# An antibody Fv against UPF0122 protein E7680_05965

The starting design was an antibody Fv set against a largely helical surface of its target, UPF0122 protein E7680_05965 from Eubacteriales. Every structure and every change in binding described here was predicted by computation, and none was measured.

Target sequence: MFEKDLKIGYLLDFYGEVLSERKRTVLDYYYNDDLSLAEIAAELGISRQAVRELISKAGEELRFLEEKLGLAERFRKTQECAGRLLELLDRNAPEGEVHQAAKELADAVR

Starting design: VH: EVQLVQSGAEVKKPGSSVKVSCKASGYLFNYHYIHWVRQAPGQGLEWIGYIYPFLGLTKYAQKFQGRVTLTSDKSTSTAYMELSSLRSEDTAVYYCARSGPVSAKYRVWGQGTTVTVSS VL: DIQMTQSPSSLSASVGDRVTITCRASEHISNYLSWYQQKPGKVPKLLIYNANRLKEGVPSRFSGSGSGTDFTLTISSLQPEDVATYYCQHFYSYPATFGQGTRLEIK

This is the structural model for those sequences.
């Protein structure tokens, strides 16, 4: 069985519009519509092996984009910093800790 | 195979509460929004609110503020909607829907949960 | 809150007709608008996002246009399987409200 890399579905939201229509379509069917390889093959009129190769190649392209641009990881880090800041504010942490968390958030968005 | 599977139909009396579950699979649950939308018989779609599991952040439509609570359990990848003080006009199909981290387009919908409020 | 007003509320057309459905936002929402199709007894399906981008697998006879406050969904040649209710939704801010829907039928 061909393993589904759940990170690819996440990356598709960031970079899907940069992919060719064919590659975006196959990943959307596989990760968002949850179609099997056989179902996608029927829909596209190609073999299951060709579908597997398209998914793999499109997935590698998304990984390459993330390796070079890092948009998804920066987004995740920014949200992590924001969550930490909100937690400190909710518990009325000392002003110095709040200020440091705010600086970390500011650094994450740079 | 369905990425969002909702709990079964409920029949409730006025004044009671209902809790609908939405079990997620096949994607990174923590990093995607779960929105709740309802549809009364013969009516249109109505946005209820969202939860973002990663931050535990929620937002509710003003109409539901004070009666709805959205929660999630990261360990089971399940989102919950609890609606209290039920009235007959709360009779509807309740949907969960997934949106991505940077886009609010609802690509994936649960199958819906029918909640009937009758005396 | 941003209100979404669809026009018409219902529509009857013949197979092959060009069908146009409009959606007006009470405030400027840039291109942050989606169109959904809901066939009877089915869950809603995304058709168009960001005002004019077709979701994968949606027939090319569907198109979207508009920006700001006025948006249009067009079916260039109506087919029998297009019988459904169509909804617009903005996602410019929360609450992410829906239009009231447009029911499309075949004459």
């Amino acid at each position: 069985m061909f393993e589904k890399d759940l990170k690819i579905g996440y990356l598709l939201d960031f970079y899907g519009e940069v992919l060719s229509e064919r590659k975006r379509t196959v990943l959307d069917y596989y990760y968002n519509d949850d179609l099997s390889l056989a179902e996608i093959a029927a829909e596209l009129g190609i073999s299951r092996q060709a579908v597997r190769e398209l998914i793999s190649k499109a997935g590698e392209e998304l990984r390459f984009l993330e390796e070079k641009l890092g948009l998804a990881e920066r987004f995740r880090k920014t949200q992590e910093c924001a969550g930490r800041l909100l937690e400190l504010l909710d518990r009325n942490a000392p002003e110095g800790e709040v200020h440091q968390a705010a600086k970390e958030l500011a650094d994450a968005v740079r | 195979e369905v990425q969002l599977v909702q709990s079964g139909a409920e029949v409730k009396k006025p004044g009671s509460s209902v809790k609908v579950s939405c079990k997620a699979s096949g994607y990174l649950f923590n990093y995607h929004y779960i929105h709740w939308v309802r549809q009364a018989p013969g009516q249109g779609l109505e946005w209820i609110g969202y939860i973002y599991p990663f931050l535990g952040l929620t937002k509710y439509a003003q109409k539901f503020q004070g009666r709805v609570t959205l929660t999630s359990d990261k360990s089971t990848s399940t989102a919950y909607m609890e609606l209290s003080s039920l009235r007959s006009e709360d009779t509807a199909v309740y949907y969960c829907a997934r949106s991505g981290p940077v886009s609010a387009k609802y690509r994936v919908w649960g199958q819906g949960t029918t909640v009937t409020v009758s005396s | 809150d941003i209100q979404m007003t669809q026009s018409p509320s219902s529509l009857s057309a013949s197979v092959g007709d060009r069908v146009t459905i409009t959606c007006r936002a009470s405030e400027h929402i840039s291109n942050y608008l989606s169109w959904y199709q809901q066939k009877p007894g089915k869950v809603p399906k995304l058709l168009i996002y960001n005002a004019n981008r077709l979701k994968e697998g949606v027939p090319s006879r569907f198109s979207g246009s508009g920006s700001g406050t006025d948006f249009t969904l067009t079916i260039s040649s109506l087919q029998p399987e297009d019988v459904a209710t169509y909804y617009c939704q903005h996602f410019y801010s929360y609450p992410a409200t829906f239009g009231q829907g447009t029911r499309l039928e075949i004459k």

Binder residues are marked VH or VL and numbered sequentially along each chain, without an antibody numbering scheme.

In the starting model, CDR-H3 sat at the center, with VH P101 and V102 against target D13, F14 and F75. CDR-H1 covered target L6, K7 and Y10, while CDR-H2 reached target Q79 and E80. The other side of the interface was polar. There, VH R98 hydrogen-bonded to target N32, and VH R107 and CDR-L2 supplied salt bridges to a patch formed by target E17, R24, D28 and D33.

## Contacts across the VH loops

The first mutant, VH R107G, removed a CDR-H3 arginine that formed a salt bridge with target D28 and lay against target N32. It was predicted to bind more weakly than the starting design. Glycine made no lasting contact, and elsewhere VH Q3 lost target Y31 and D34, while VH H32 lost target Y10. The arginine probably helped position the Fv as well as pairing with an acid.

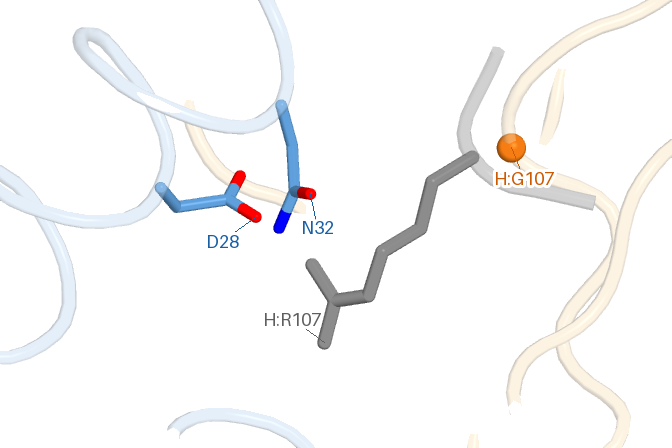
VH R107G beside target D28 and N32, with the old side chain in gray, the new one in orange and target residues in blue. Each close-up shows one of several predicted models, with close polar atoms joined by dashes; only those that persist from model to model count as bonds in the text.

VH L28D put an acid in place of the CDR-H1 leucine resting on target L6, K7 and Y10. Computed binding went down sharply, and the Fv could no longer be placed reliably on the target. A short, charged side chain was likely a poor partner for the nonpolar surface that leucine had covered.

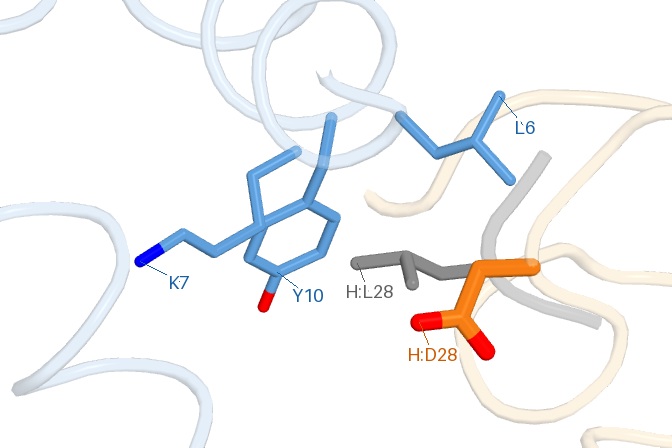
VH L28D with target L6, K7 and Y10.

In CDR-H2, VH L55T shortened a leucine that touched target Q79. Predicted affinity rose, and this mutant became the best design so far. Threonine kept target Q79 and added target G83. VH Y52 lost its hydrogen bond to target Q79 but gained contact with target F75. Farther away, VL E56 met target D33, and VH V2 took over target D34 from VH Q3, which also lost its hydrogen bond. The more compact side chain may have let the loop settle closer to the helix.

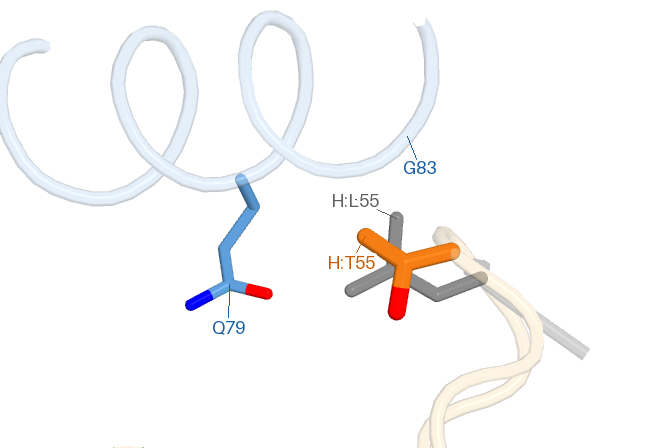
VH L55T with target Q79 and G83.

## CDR-H3 and CDR-H2

With VH L55T carried forward, VH K105I replaced a CDR-H3 lysine that had no persistent target contact. The calculation strongly disfavored it and gave no dependable binding orientation. Direct contacts did not explain this, though a branched hydrophobic residue might have altered the loop's shape or removed useful charge near an acidic surface.

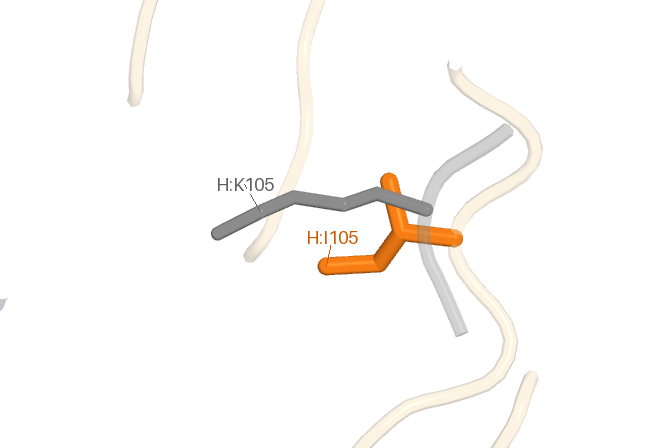
VH K105I, with no target residue close enough to be drawn.

VH S103R changed a CDR-H3 serine that hydrogen-bonded to target D13 through its backbone and side chain. The mutant was predicted to bind far more weakly than the best design so far, and its position on the target was uncertain. Arginine can pair with aspartate, but it was probably too long for a site where serine approached so closely.

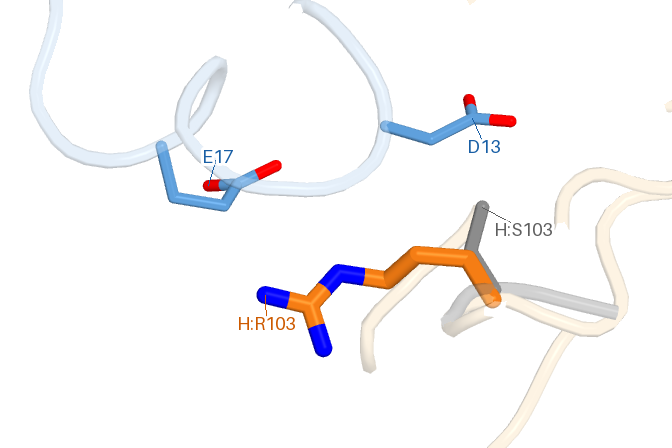
VH S103R with target D13 and E17.

The CDR-H2 mutation VH F54P took away a ring that lay across target R76, Q79 and E80. Predicted affinity fell steeply. No well-defined complex emerged, plausibly because proline could not cover the same stretch of helix and also restricted the loop's backbone.

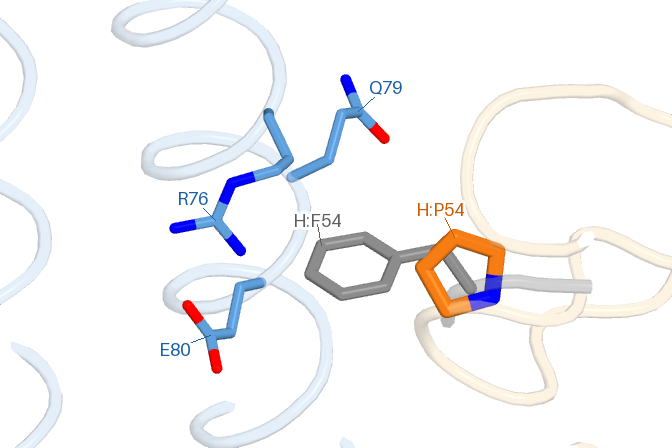
VH F54P with target R76, Q79 and E80.

## Around target Y10, D13 and E17

VH H32F exchanged a CDR-H1 histidine lying against target Y10 for phenylalanine. The calculation favored the mutation, and VH H32F+L55T became the best design so far. The new ring touched the same tyrosine, so no new partner accounted for the gain. A larger, less polar ring may simply have fitted that aromatic surface better.

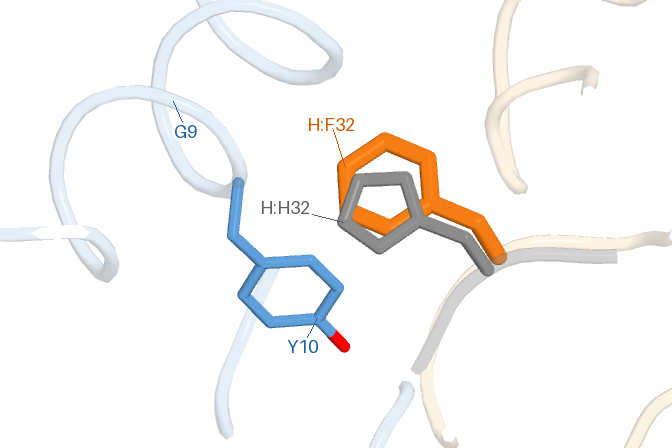
VH H32F with target G9 and Y10.

VH S103K returned to the serine hydrogen-bonded to target D13. Computed binding went down. Lysine only grazed target D13 and E17, and VH V102 lost its packing against target D13, although VH V2 gained a backbone hydrogen bond to target D34. Together with the arginine result, this suggested that short-range hydrogen bonding mattered more here than opposite charge.

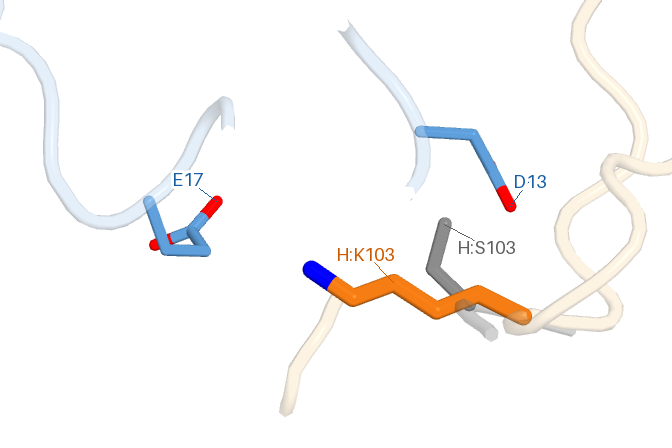
VH S103K with target D13 and E17.

In CDR-L2, VL R53G removed an arginine that formed a salt bridge with target E17 but also sat near the positive target R24. Predicted affinity was essentially unchanged, and the mutation was not kept. Glycine had no stable contact, while VH K105 picked up a salt bridge to target E17. That replacement, perhaps with relief of the repulsion, may have offset the loss.

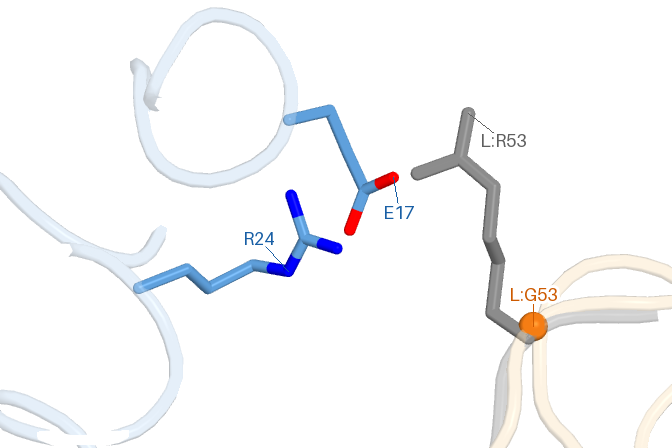
VL R53G with target E17 and R24.

VH G100I added a side chain to a CDR-H3 glycine that only brushed target D13. The mutant was heavily disfavored by the calculation, which could not settle on how it bound. Next to the central contact made by VH P101, the loop probably needed either glycine's small size or its backbone freedom.

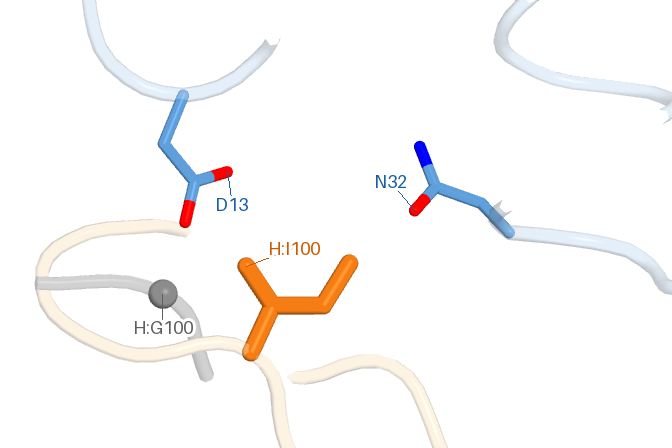
VH G100I with target D13 and N32.

## CDR-H1 and the target's N-terminal end

VH L28F enlarged the leucine that, in the best design so far, touched target L6 and K7. Computed binding dropped a long way. Phenylalanine still touched both residues, so the contacts did not explain the drop. Since aspartate was also disfavored, this position seemed to need leucine's size and shape as well as its nonpolar character.

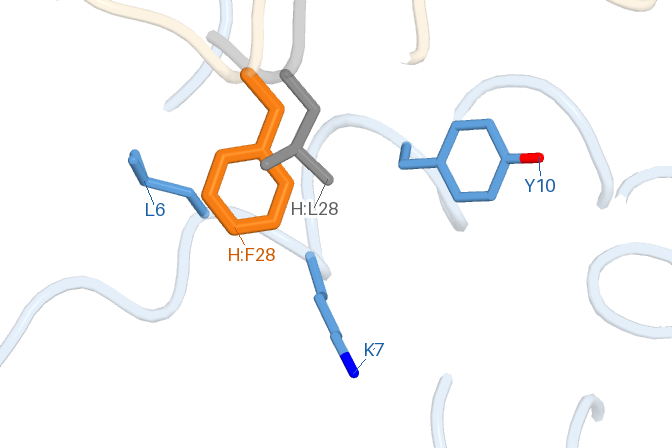
VH L28F with target L6, K7 and Y10.

VH F32E swapped the ring resting on target Y10 for glutamate. This mutant was predicted to bind more weakly. Glutamate held no contact of its own. Around it, VH L28 gained target Y10, VH Y31 gained target R76, and VL E56 left target D33 and met target T25. Phenylalanine's advantage over both histidine and glutamate pointed to a preference for a nonpolar ring.

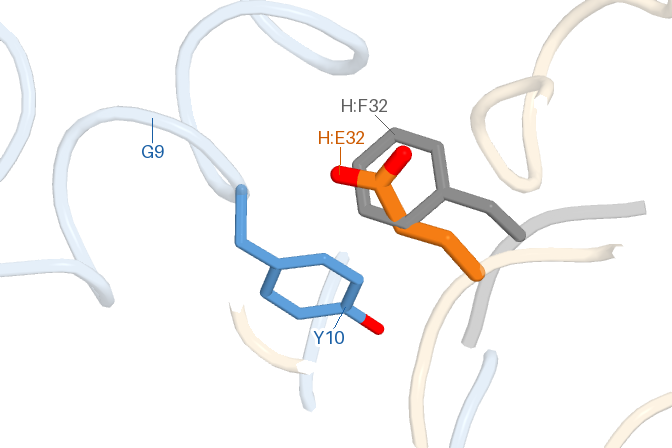
VH F32E with target G9 and Y10.

At the start of CDR-H1, VH G26V replaced a glycine in marginal contact with target L6. A large fall in predicted affinity followed, and the modelled complex was too uncertain to interpret. Valine may have crowded the site or resisted a backbone turn that glycine adopts easily.

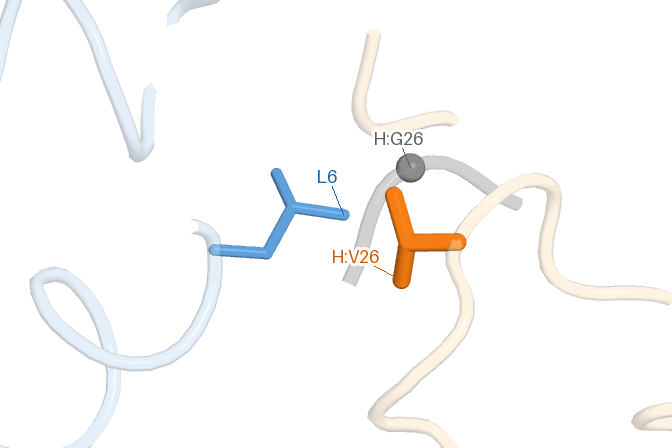
VH G26V with target L6.

## The base of CDR-H3 and the tip of CDR-H2

VH S99K lengthened a CDR-H3 serine that made no sustained contact with the target. Computed binding went up, making VH H32F+L55T+S99K the best design so far. Lysine made no sustained contact either, leaving the cause open. It might have supported the loop or added longer-range attraction to the target's acidic residues.

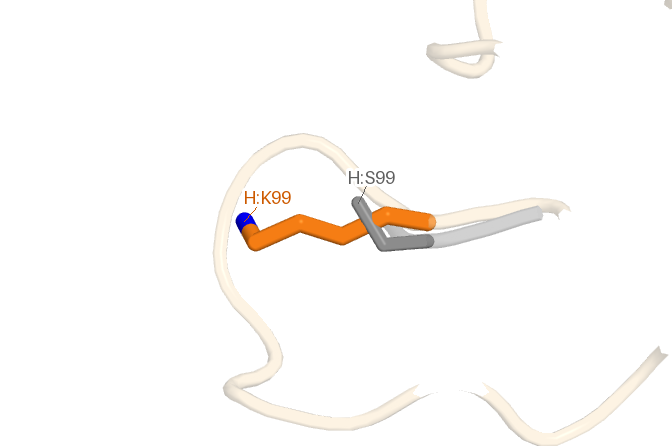
VH S99K, with no target residue near enough to be shown.

VH T55V replaced the hydroxyl with a methyl group on the threonine touching target Q79 and G83. The calculation rated the two designs about equally, and threonine stayed. Valine retained only the contact with target G83. The earlier gain over leucine therefore probably came from a compact, beta-branched shape, with little need for the hydroxyl.

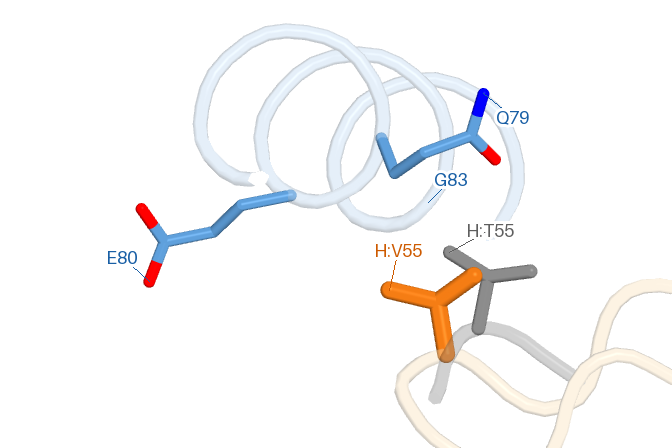
VH T55V with target Q79, E80 and G83.

## The whole interface

The best design overall was VH H32F+L55T+S99K, with VL unchanged. It was predicted to bind far more tightly than the starting design, and its interface was modelled with confidence.

Final design: VH: EVQLVQSGAEVKKPGSSVKVSCKASGYLFNYFYIHWVRQAPGQGLEWIGYIYPFTGLTKYAQKFQGRVTLTSDKSTSTAYMELSSLRSEDTAVYYCARKGPVSAKYRVWGQGTTVTVSS VL: DIQMTQSPSSLSASVGDRVTITCRASEHISNYLSWYQQKPGKVPKLLIYNANRLKEGVPSRFSGSGSGTDFTLTISSLQPEDVATYYCQHFYSYPATFGQGTRLEIK

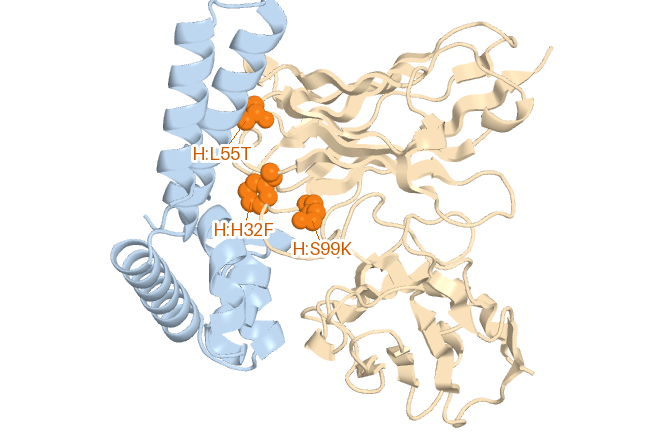
The final complex, with the target in pale blue, the binder in pale orange and the side chains of VH H32F+L55T+S99K as orange spheres.

## What this target wants from a binder

The predictions favored a closely fitting CDR-H3, with VH P101 and V102 against target D13 and F14, and a small hydrogen-bonding residue, VH S103, at target D13. Around this center they favored leucine at VH 28 by target L6, a nonpolar ring at VH 32 on target Y10, an aromatic at VH 54 across target R76, Q79 and E80, and threonine or valine at VH 55 near target G83.

The value of positive charge depended on its position. The calculation favored keeping VH R107 opposite target D28 and having lysines at VH 99 and 105, even without direct contacts, whereas VL R53 was dispensable. It disfavored long basic side chains at VH 103, acids at VH 28 or 32, phenylalanine at VH 28, proline at VH 54, and branched residues in place of VH G26 or G100.